Mutating a minibinder against a conjugal transfer protein

The target was a conjugal transfer protein from Bacillota.

Target sequence: MKELRVCMESALPDKEVKKAWFTLPIDEVDVFEKLGVDVENDEYRIIETDVPFKTDIKENTSIWRLNDLFYTFLALPHFMQLDCELLLERLPSLDLLHAYHNAIHFYEGAISMIEVARRKMIEYNSVSEEAIHYMDLEKFAGYLEENGRFLKTEHGIYQLP

Starting binder sequence: MLEELKKLWKEIKENLGSMTKEKLKEYIKEFAKFEEEYKSSGGKGKWSEEEIIVYLRIRRVLRALQSAKDPERFAVIVNYLVNHLN

Here is the predicted structure of the unmutated complex.
Amino acid sequence: MKELRVCMESALPDKEVKKAWFTLPIDEVDVFEKLGVDVENDEYRIIETDVPFKTDIKENTSIWRLNDLFYTFLALPHFMQLDCELLLERLPSLDLLHAYHNAIHFYEGAISMIEVARRKMIEYNSVSEEAIHYMDLEKFAGYLEENGRFLKTEHGIYQLP
Amino acid sequence: MLEELKKLWKEIKENLGSMTKEKLKEYIKEFAKFEEEYKSSGGKGKWSEEEIIVYLRIRRVLRALQSAKDPERFAVIVNYLVNHLN
Repeated sequence: MKELRVCMESALPDKEVKKAWFTLPIDEVDVFEKLGVDVENDEYRIIETDVPFKTDIKENTSIWRLNDLFYTFLALPHFMQLDCELLLERLPSLDLLHAYHNAIHFYEGAISMIEVARRKMIEYNSVSEEAIHYMDLEKFAGYLEENGRFLKTEHGIYQLP
Repeated sequence: MLEELKKLWKEIKENLGSMTKEKLKEYIKEFAKFEEEYKSSGGKGKWSEEEIIVYLRIRRVLRALQSAKDPERFAVIVNYLVNHLN
């Protein structure tokens, strides 16, 4: 599991700016030791991020919100953690991705919509593997793409609600 | 002060894996006296660095668990803390 990190800088009046990287969830003790600030005094800002949900983070995002985002990320199925950045190109926030994650279907290992179409016919429409040979899967795949929301990743294809 | 903080910290760590919302409320209540003193002293000005560190360790755990919006999130946070707390 790759560490999720943010870079924070101190915002103390008339004092030298200190900067450091911190692993999520942010450890208040580590912030105090490295930057000399108490996070409850709002004496810091976020200047860089190394996380798959960077669009959910702003310069003034609180430590508490950062850690909440981290725990929301941990609550995702592992395959969605791996594809989180790509999923957030289609969904507006990490909170919404988590809220809808049970409504997202994942076709693990699928590399084309033809394969998605095949799996749908066999698994959900009860078409036998023998009968599949008589079907125009390319046409059905086209129908699915036109009438649904699909995201291709290196791990498979997601169907979004 | 330091020995009282260390005692509370040890108890929280020992009971973290079996933490409940009810037990959390008890720890928050016990922690409140330290919070009042920390705030009234101007924070870092009167406490030793060791006292501040133990205080912040406790605050971190309690705030994380308090932030849980539902039982599922509470369980996620407990599991994370059990496996990653030093």

Every structure and every change in binding described here was predicted by computation, and none was measured.

Candidate 1. The predicted binding verdict on Arg59Glu with Ala64Tyr was much worse than for the starting design, which remained the parent sequence. Arg59, on binder helix 3, had formed salt bridges with the target's Glu28, Asp38 and Glu40, while Ala64 had only grazed target Tyr71. The mutant could not be placed reliably. A glutamate facing that acidic cluster would probably be repelled, but the bulky new tyrosine may also have interfered.

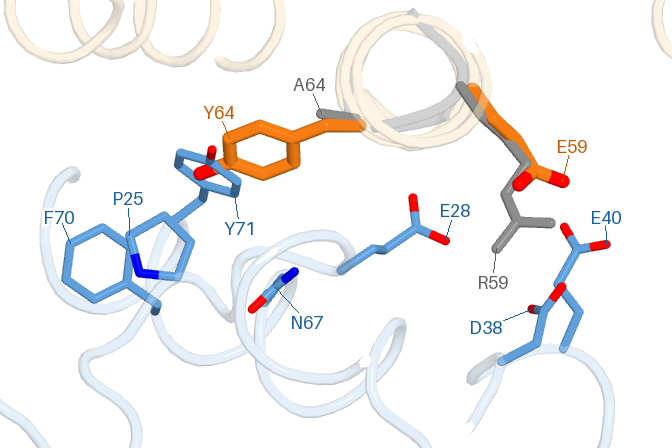
Arg59Glu and Ala64Tyr are overlaid on the parent pose near target Glu28, Asp38, Glu40 and Tyr71, with old side chains gray, new ones orange and target residues blue. These views use one predicted model apiece and draw its polar contacts as dashes; the text goes by what most predictions agree on, which may be fewer bonds.

Candidate 2. For Glu72Gln, the model returned essentially unaltered binding. Neither side chain at this helix 4 position made a lasting contact with the target, which may be why removing the charge mattered little. Elsewhere, binder Lys69 lost its salt bridge to target Asp68, and binder Tyr80 left target Leu74. The mutation was not kept.

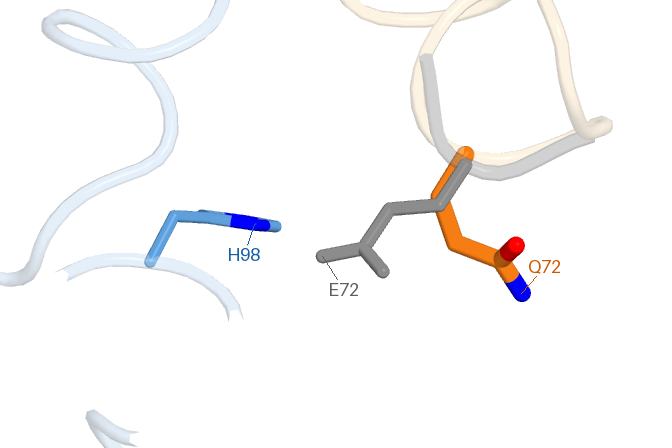
Glu72Gln is shown with target His98.

Candidate 3. Leu56Asn with Arg60Asn was predicted to be strongly unfavorable, and both were dropped. On helix 3, Leu56 had rested against the target's Val29 and Phe32, while Arg60 had touched target Asp27 and made a backbone hydrogen bond with Glu28. No dependable binding geometry emerged. A small polar amide would cover that hydrophobic patch poorly, although the effects of the two mutations could not be separated.

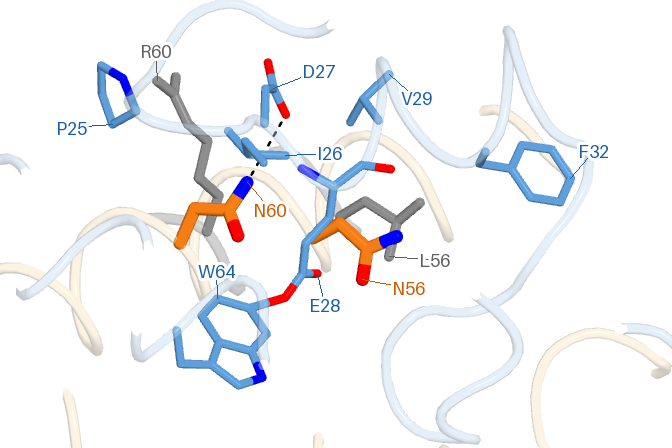
Leu56Asn and Arg60Asn are shown with target Asp27, Glu28, Val29 and Phe32.

Candidate 4. With Leu56Lys in the binder, predicted binding held steady, and the parent sequence stayed. The lysine kept leucine's contact with target Val29, gave up Phe32 and formed a salt bridge with Glu28, as its hydrocarbon stem and charged tip allowed. Binder Tyr38 and Arg59 lost their bonds to target Asp38, while binder Ala64 and Val76 gained packing contacts. The gains and losses apparently balanced.

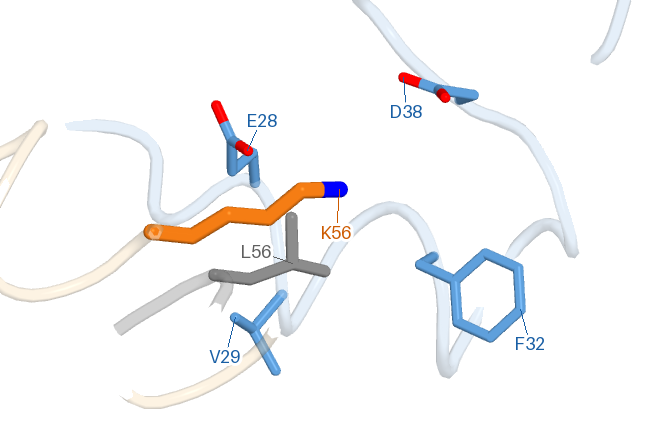
Leu56Lys is shown with target Glu28, Val29, Phe32 and Asp38.

Candidate 5. Model output for Lys44Val with Arg59His indicated severely impaired binding, and neither was retained. Lys44, in a binder loop, had merely brushed target Gly36, whereas Arg59 had engaged the acidic cluster. Histidine, being shorter and mostly uncharged, was unlikely to preserve those salt bridges. With no trustworthy pose and a simultaneous loop mutation, however, the cause remained uncertain.

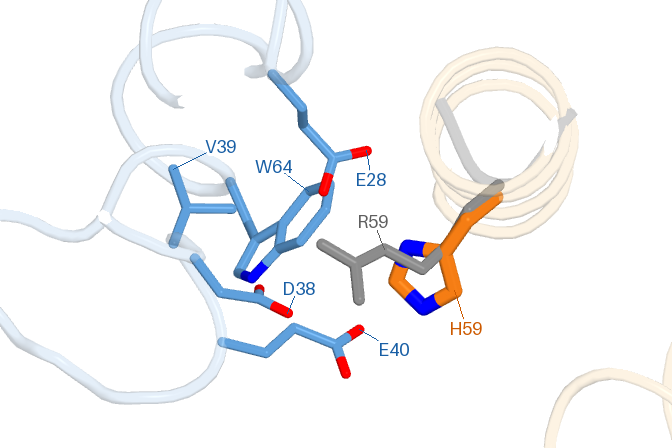
Arg59His is overlaid on the parent pose beside target Glu28, Asp38, Glu40 and Trp64.

Candidate 6. Against this target, Ile52Leu with Arg63Gln was computed to be highly unfavorable and was discarded. Leucine preserved the contact between binder position 52 and target Phe32. Further along helix 3, Arg63 had paired with target Glu40 and lain against Trp64, but glutamine did neither and scarcely reached Glu28. Binder Leu56 also lost target Phe32. The contacts made position 63 the likelier cause, without isolating it.

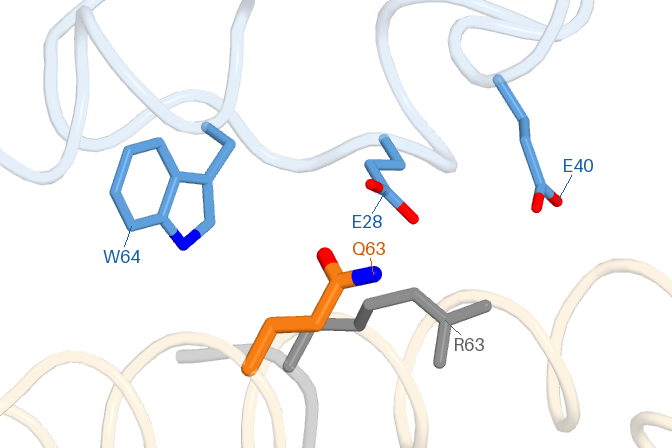
Arg63Gln is shown with target Glu28, Glu40 and Trp64.

Candidate 7. The verdict on Ile53Val with Arg73Tyr was a large drop in predicted binding, so the parent sequence stood. Val53 kept the contact with target Val29 and added Phe32. On helix 4, Arg73 had formed a salt bridge with target Asp68, hydrogen-bonded to its backbone and to Thr72, and leaned on Tyr71. Tyrosine kept Thr72 but exchanged Asp68 and Tyr71 for Ala75 and His98. These contacts did not readily explain so large a decline.

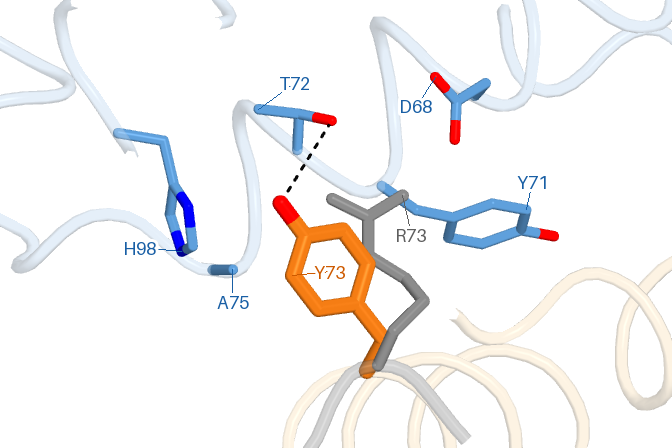
Arg73Tyr is shown with target Asp68, Tyr71, Thr72, Ala75 and His98.

Candidate 8. For Tyr38His with Arg63Phe, the model gave greatly impaired binding, and the pair was set aside. Tyr38, on binder helix 2, had hydrogen-bonded to target Asp38, and binder Arg63 had contacted target Glu40 and Trp64. The mutant's placement was too uncertain to reveal new contacts. Histidine may have lacked tyrosine's reach, or a rigid phenyl ring may have fitted poorly where flexible arginine had lain.

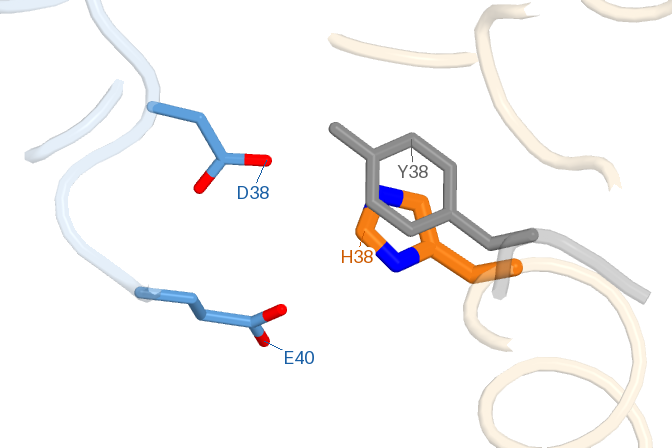
Tyr38His is shown with target Asp38 and Glu40.

Candidate 9. Glu49Arg with Arg60Gly was predicted to be favorable, and this candidate became the parent sequence. On helix 3, Glu49 had hardly met target Phe32, whereas arginine settled against it, as did binder Ile53. Gly60 gave up arginine's contact with target Asp27 and the backbone hydrogen bond with Glu28, so those interactions appeared dispensable. Better coverage of Phe32 was a plausible source of the gain, although neither mutation was tested alone.

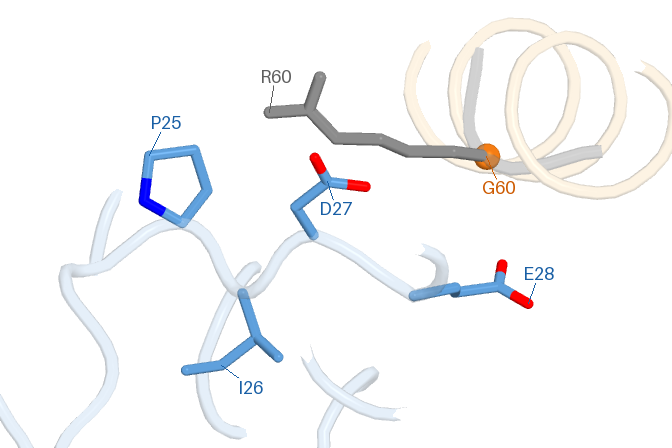
Arg60Gly is shown with target Pro25, Ile26, Asp27 and Glu28.

Candidate 10. With Arg73Ile in the binder, predicted binding improved, and the mutation was carried forward. Arginine's contacts with target Asp68, Tyr71 and Thr72 gave way to isoleucine packing against His98. Binder Glu72 gained a hydrogen bond to that histidine, binder Val76 met target Ala75, and binder Arg49 formed a salt bridge with target Glu33. A compact hydrophobic residue may have let helix 4 seat better. Tyrosine had also reached His98 in candidate 7, but it was bulkier and came with another mutation in an earlier parent sequence.

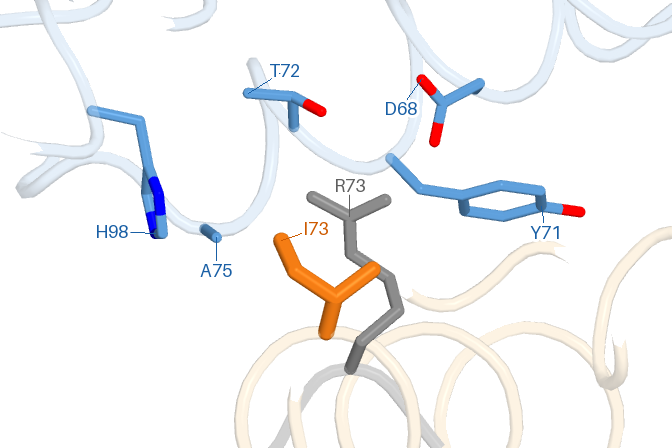
Arg73Ile is shown with target Asp68, Tyr71, Thr72, Ala75 and His98.

Candidate 11. Model output for Arg59Gln with Asp70Ser showed improved binding, and both entered the parent sequence. Gln59 replaced arginine's salt bridges with packing against target Glu28 and Glu40 and a hydrogen bond to Glu40. Binder Tyr55 also gained a hydrogen bond to Glu40, binder Arg63 lost its salt bridge there, and binder Lys44 bonded to the backbone of target Gly36. Position 59 evidently needed no positive charge in this setting, despite candidates 1 and 5. Binder loop residue 70 only skimmed target His98 before and after, but removing its charge could still have contributed.

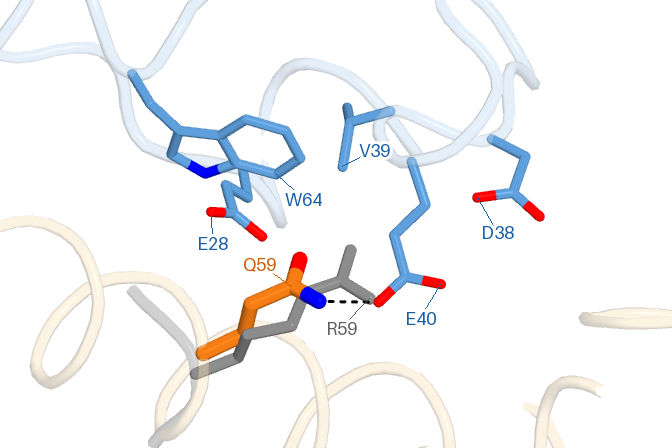
Arg59Gln is shown with target Glu28, Asp38, Glu40 and Trp64.

Candidate 12. Arg63Pro was computed to be very unfavorable and was not adopted. Arginine's packing against target Trp64 was replaced by a backbone hydrogen bond with that residue. Binder Lys44 lost its bond to target Gly36, and binder Ser67 left target Asp68. Proline, lacking an amide hydrogen, may have distorted helix 3. Alongside candidates 6 and 8, the result also suggested that Trp64 was best met by a long, flexible, positive side chain.

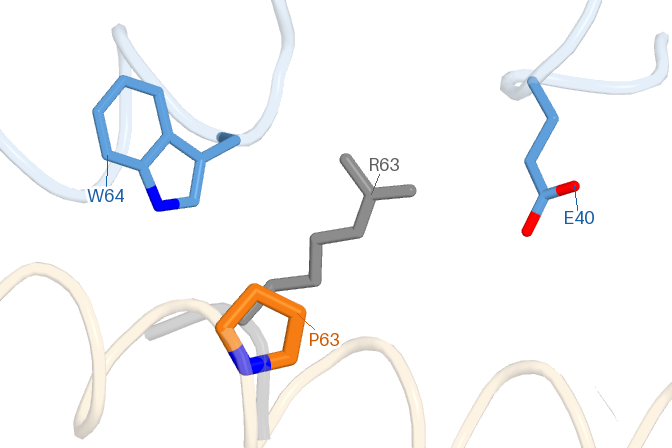
Arg63Pro is shown with target Glu40 and Trp64.

Candidate 13. The predicted verdict on Tyr55His with Val76Leu was far weaker binding, leaving the parent sequence in place. Tyr55 on helix 3 had hydrogen-bonded to target Glu40, and Val76 on helix 4 had nestled against target Leu74 and Ala75. The binder now adopted a different pose, with His55 bonded to target Tyr124 and Leu76 just reaching target Leu96. The lost hydrogen bond, crowding by leucine, or both may have displaced it.

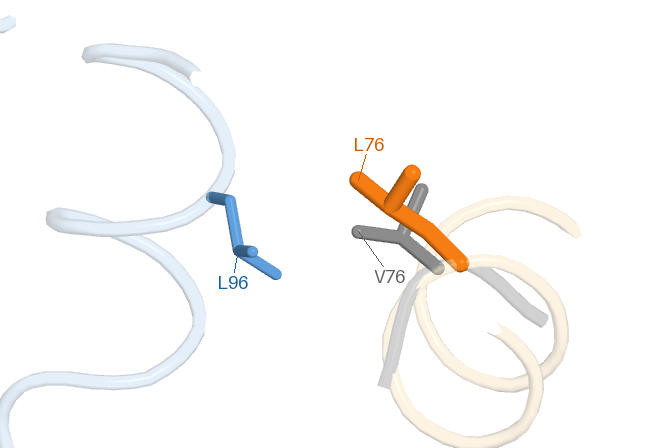
Val76Leu is shown near target Leu96, with the parent binder overlaid on the new pose.

Candidate 14. For Lys44Asn with Ser70Tyr, the model reported sharply impaired binding, and neither loop mutation was kept. Lys44 had lain along target Phe32 and bonded to the Gly36 backbone, whereas the shorter asparagine retained only a faint touch on Phe32. Binder Tyr70 pressed against target His98. Target Glu40 regained its salt bridge with binder Arg63 but lost its hydrogen bond with binder Tyr55. The loss of lysine's reach may have mattered, though tyrosine's bulk could also have shifted the interface.

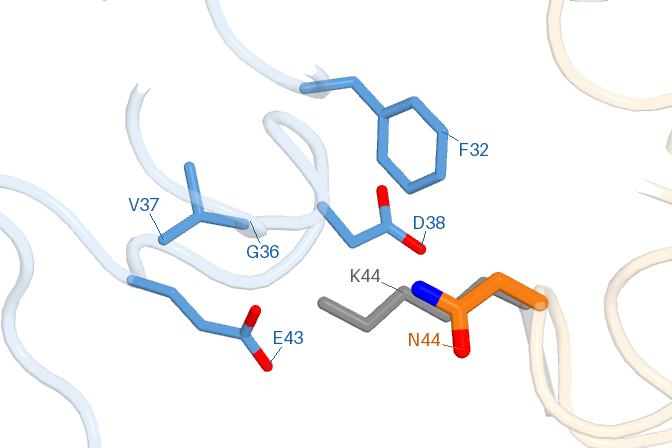
Lys44Asn is shown with target Phe32, Gly36, Val37 and Asp38.

Candidate 15. Tyr38Asn with Gln59Leu had no appreciable predicted effect, and the parent sequence was retained. Binder residue 38 switched its hydrogen bond from target Asp38 to Glu40. Leu59 could not hydrogen-bond to Glu40 as glutamine had, but still rested against it and traded target Glu28 for Trp64. Asparagine may have taken over glutamine's polar role, so neither mutation was shown to be neutral alone.

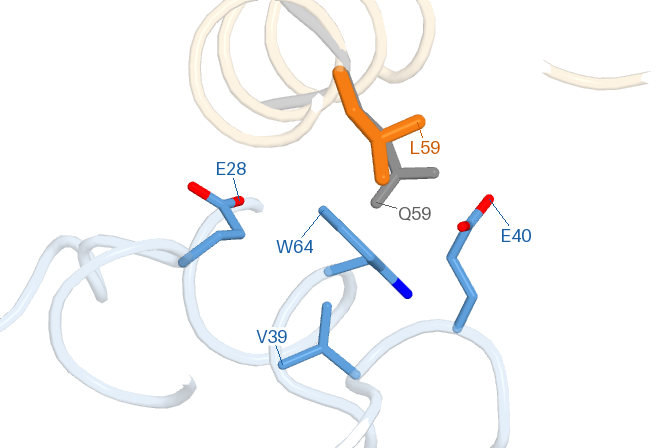
Gln59Leu is shown with target Glu28, Val39, Glu40 and Trp64.

The best design overall was candidate 11, carrying Glu49Arg, Arg59Gln, Arg60Gly, Asp70Ser and Arg73Ile. Its predicted binding was far better than that of the starting design, and its interface was modelled with confidence.

Final binder sequence: MLEELKKLWKEIKENLGSMTKEKLKEYIKEFAKFEEEYKSSGGKGKWSREEIIVYLRIQGVLRALQSAKSPEIFAVIVNYLVNHLN

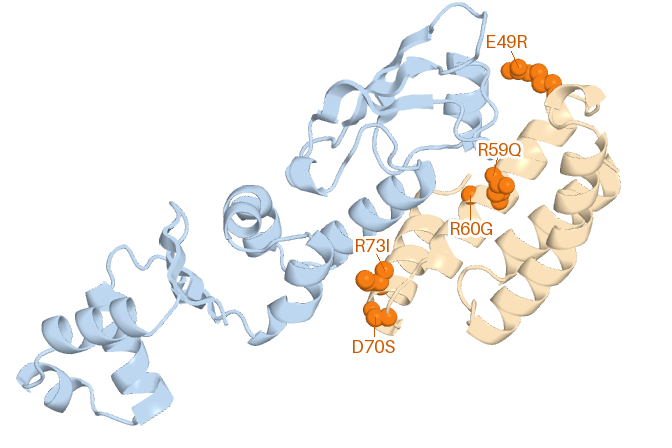
The whole final complex is shown with the target pale blue, the binder pale orange and the side chains that differ from the start as orange spheres.

The predictions favored a binder that covered two hydrophobic areas of the target. Binder Ile52, Ile53 and Leu56 covered the patch at target Val29 and Phe32, flanked by the long, positive Lys44 and Arg49. On helix 4, Val76, Ile77 and the aromatic Tyr80 covered the surface around target Tyr71, Leu74 and Ala75, although positions 77 and 80 were never varied. Isoleucine at binder position 73, against target His98, gave the only gain traceable to a single mutation.

At the target's acidic cluster, the favored design used neutral hydrogen-bond donors, namely Tyr38, Tyr55 and Gln59, and kept its Arg63 against target Trp64. Preserving salt bridges was not a dependable guide to better predicted binding. The predictions argued against replacing binder Arg63, most directly with proline. More tentatively, because these mutations came in pairs, they disfavored glutamate or histidine at binder position 59, asparagine at 44 or 56, histidine at 38 or 55, and bulkier residues at 70, 73 or 76.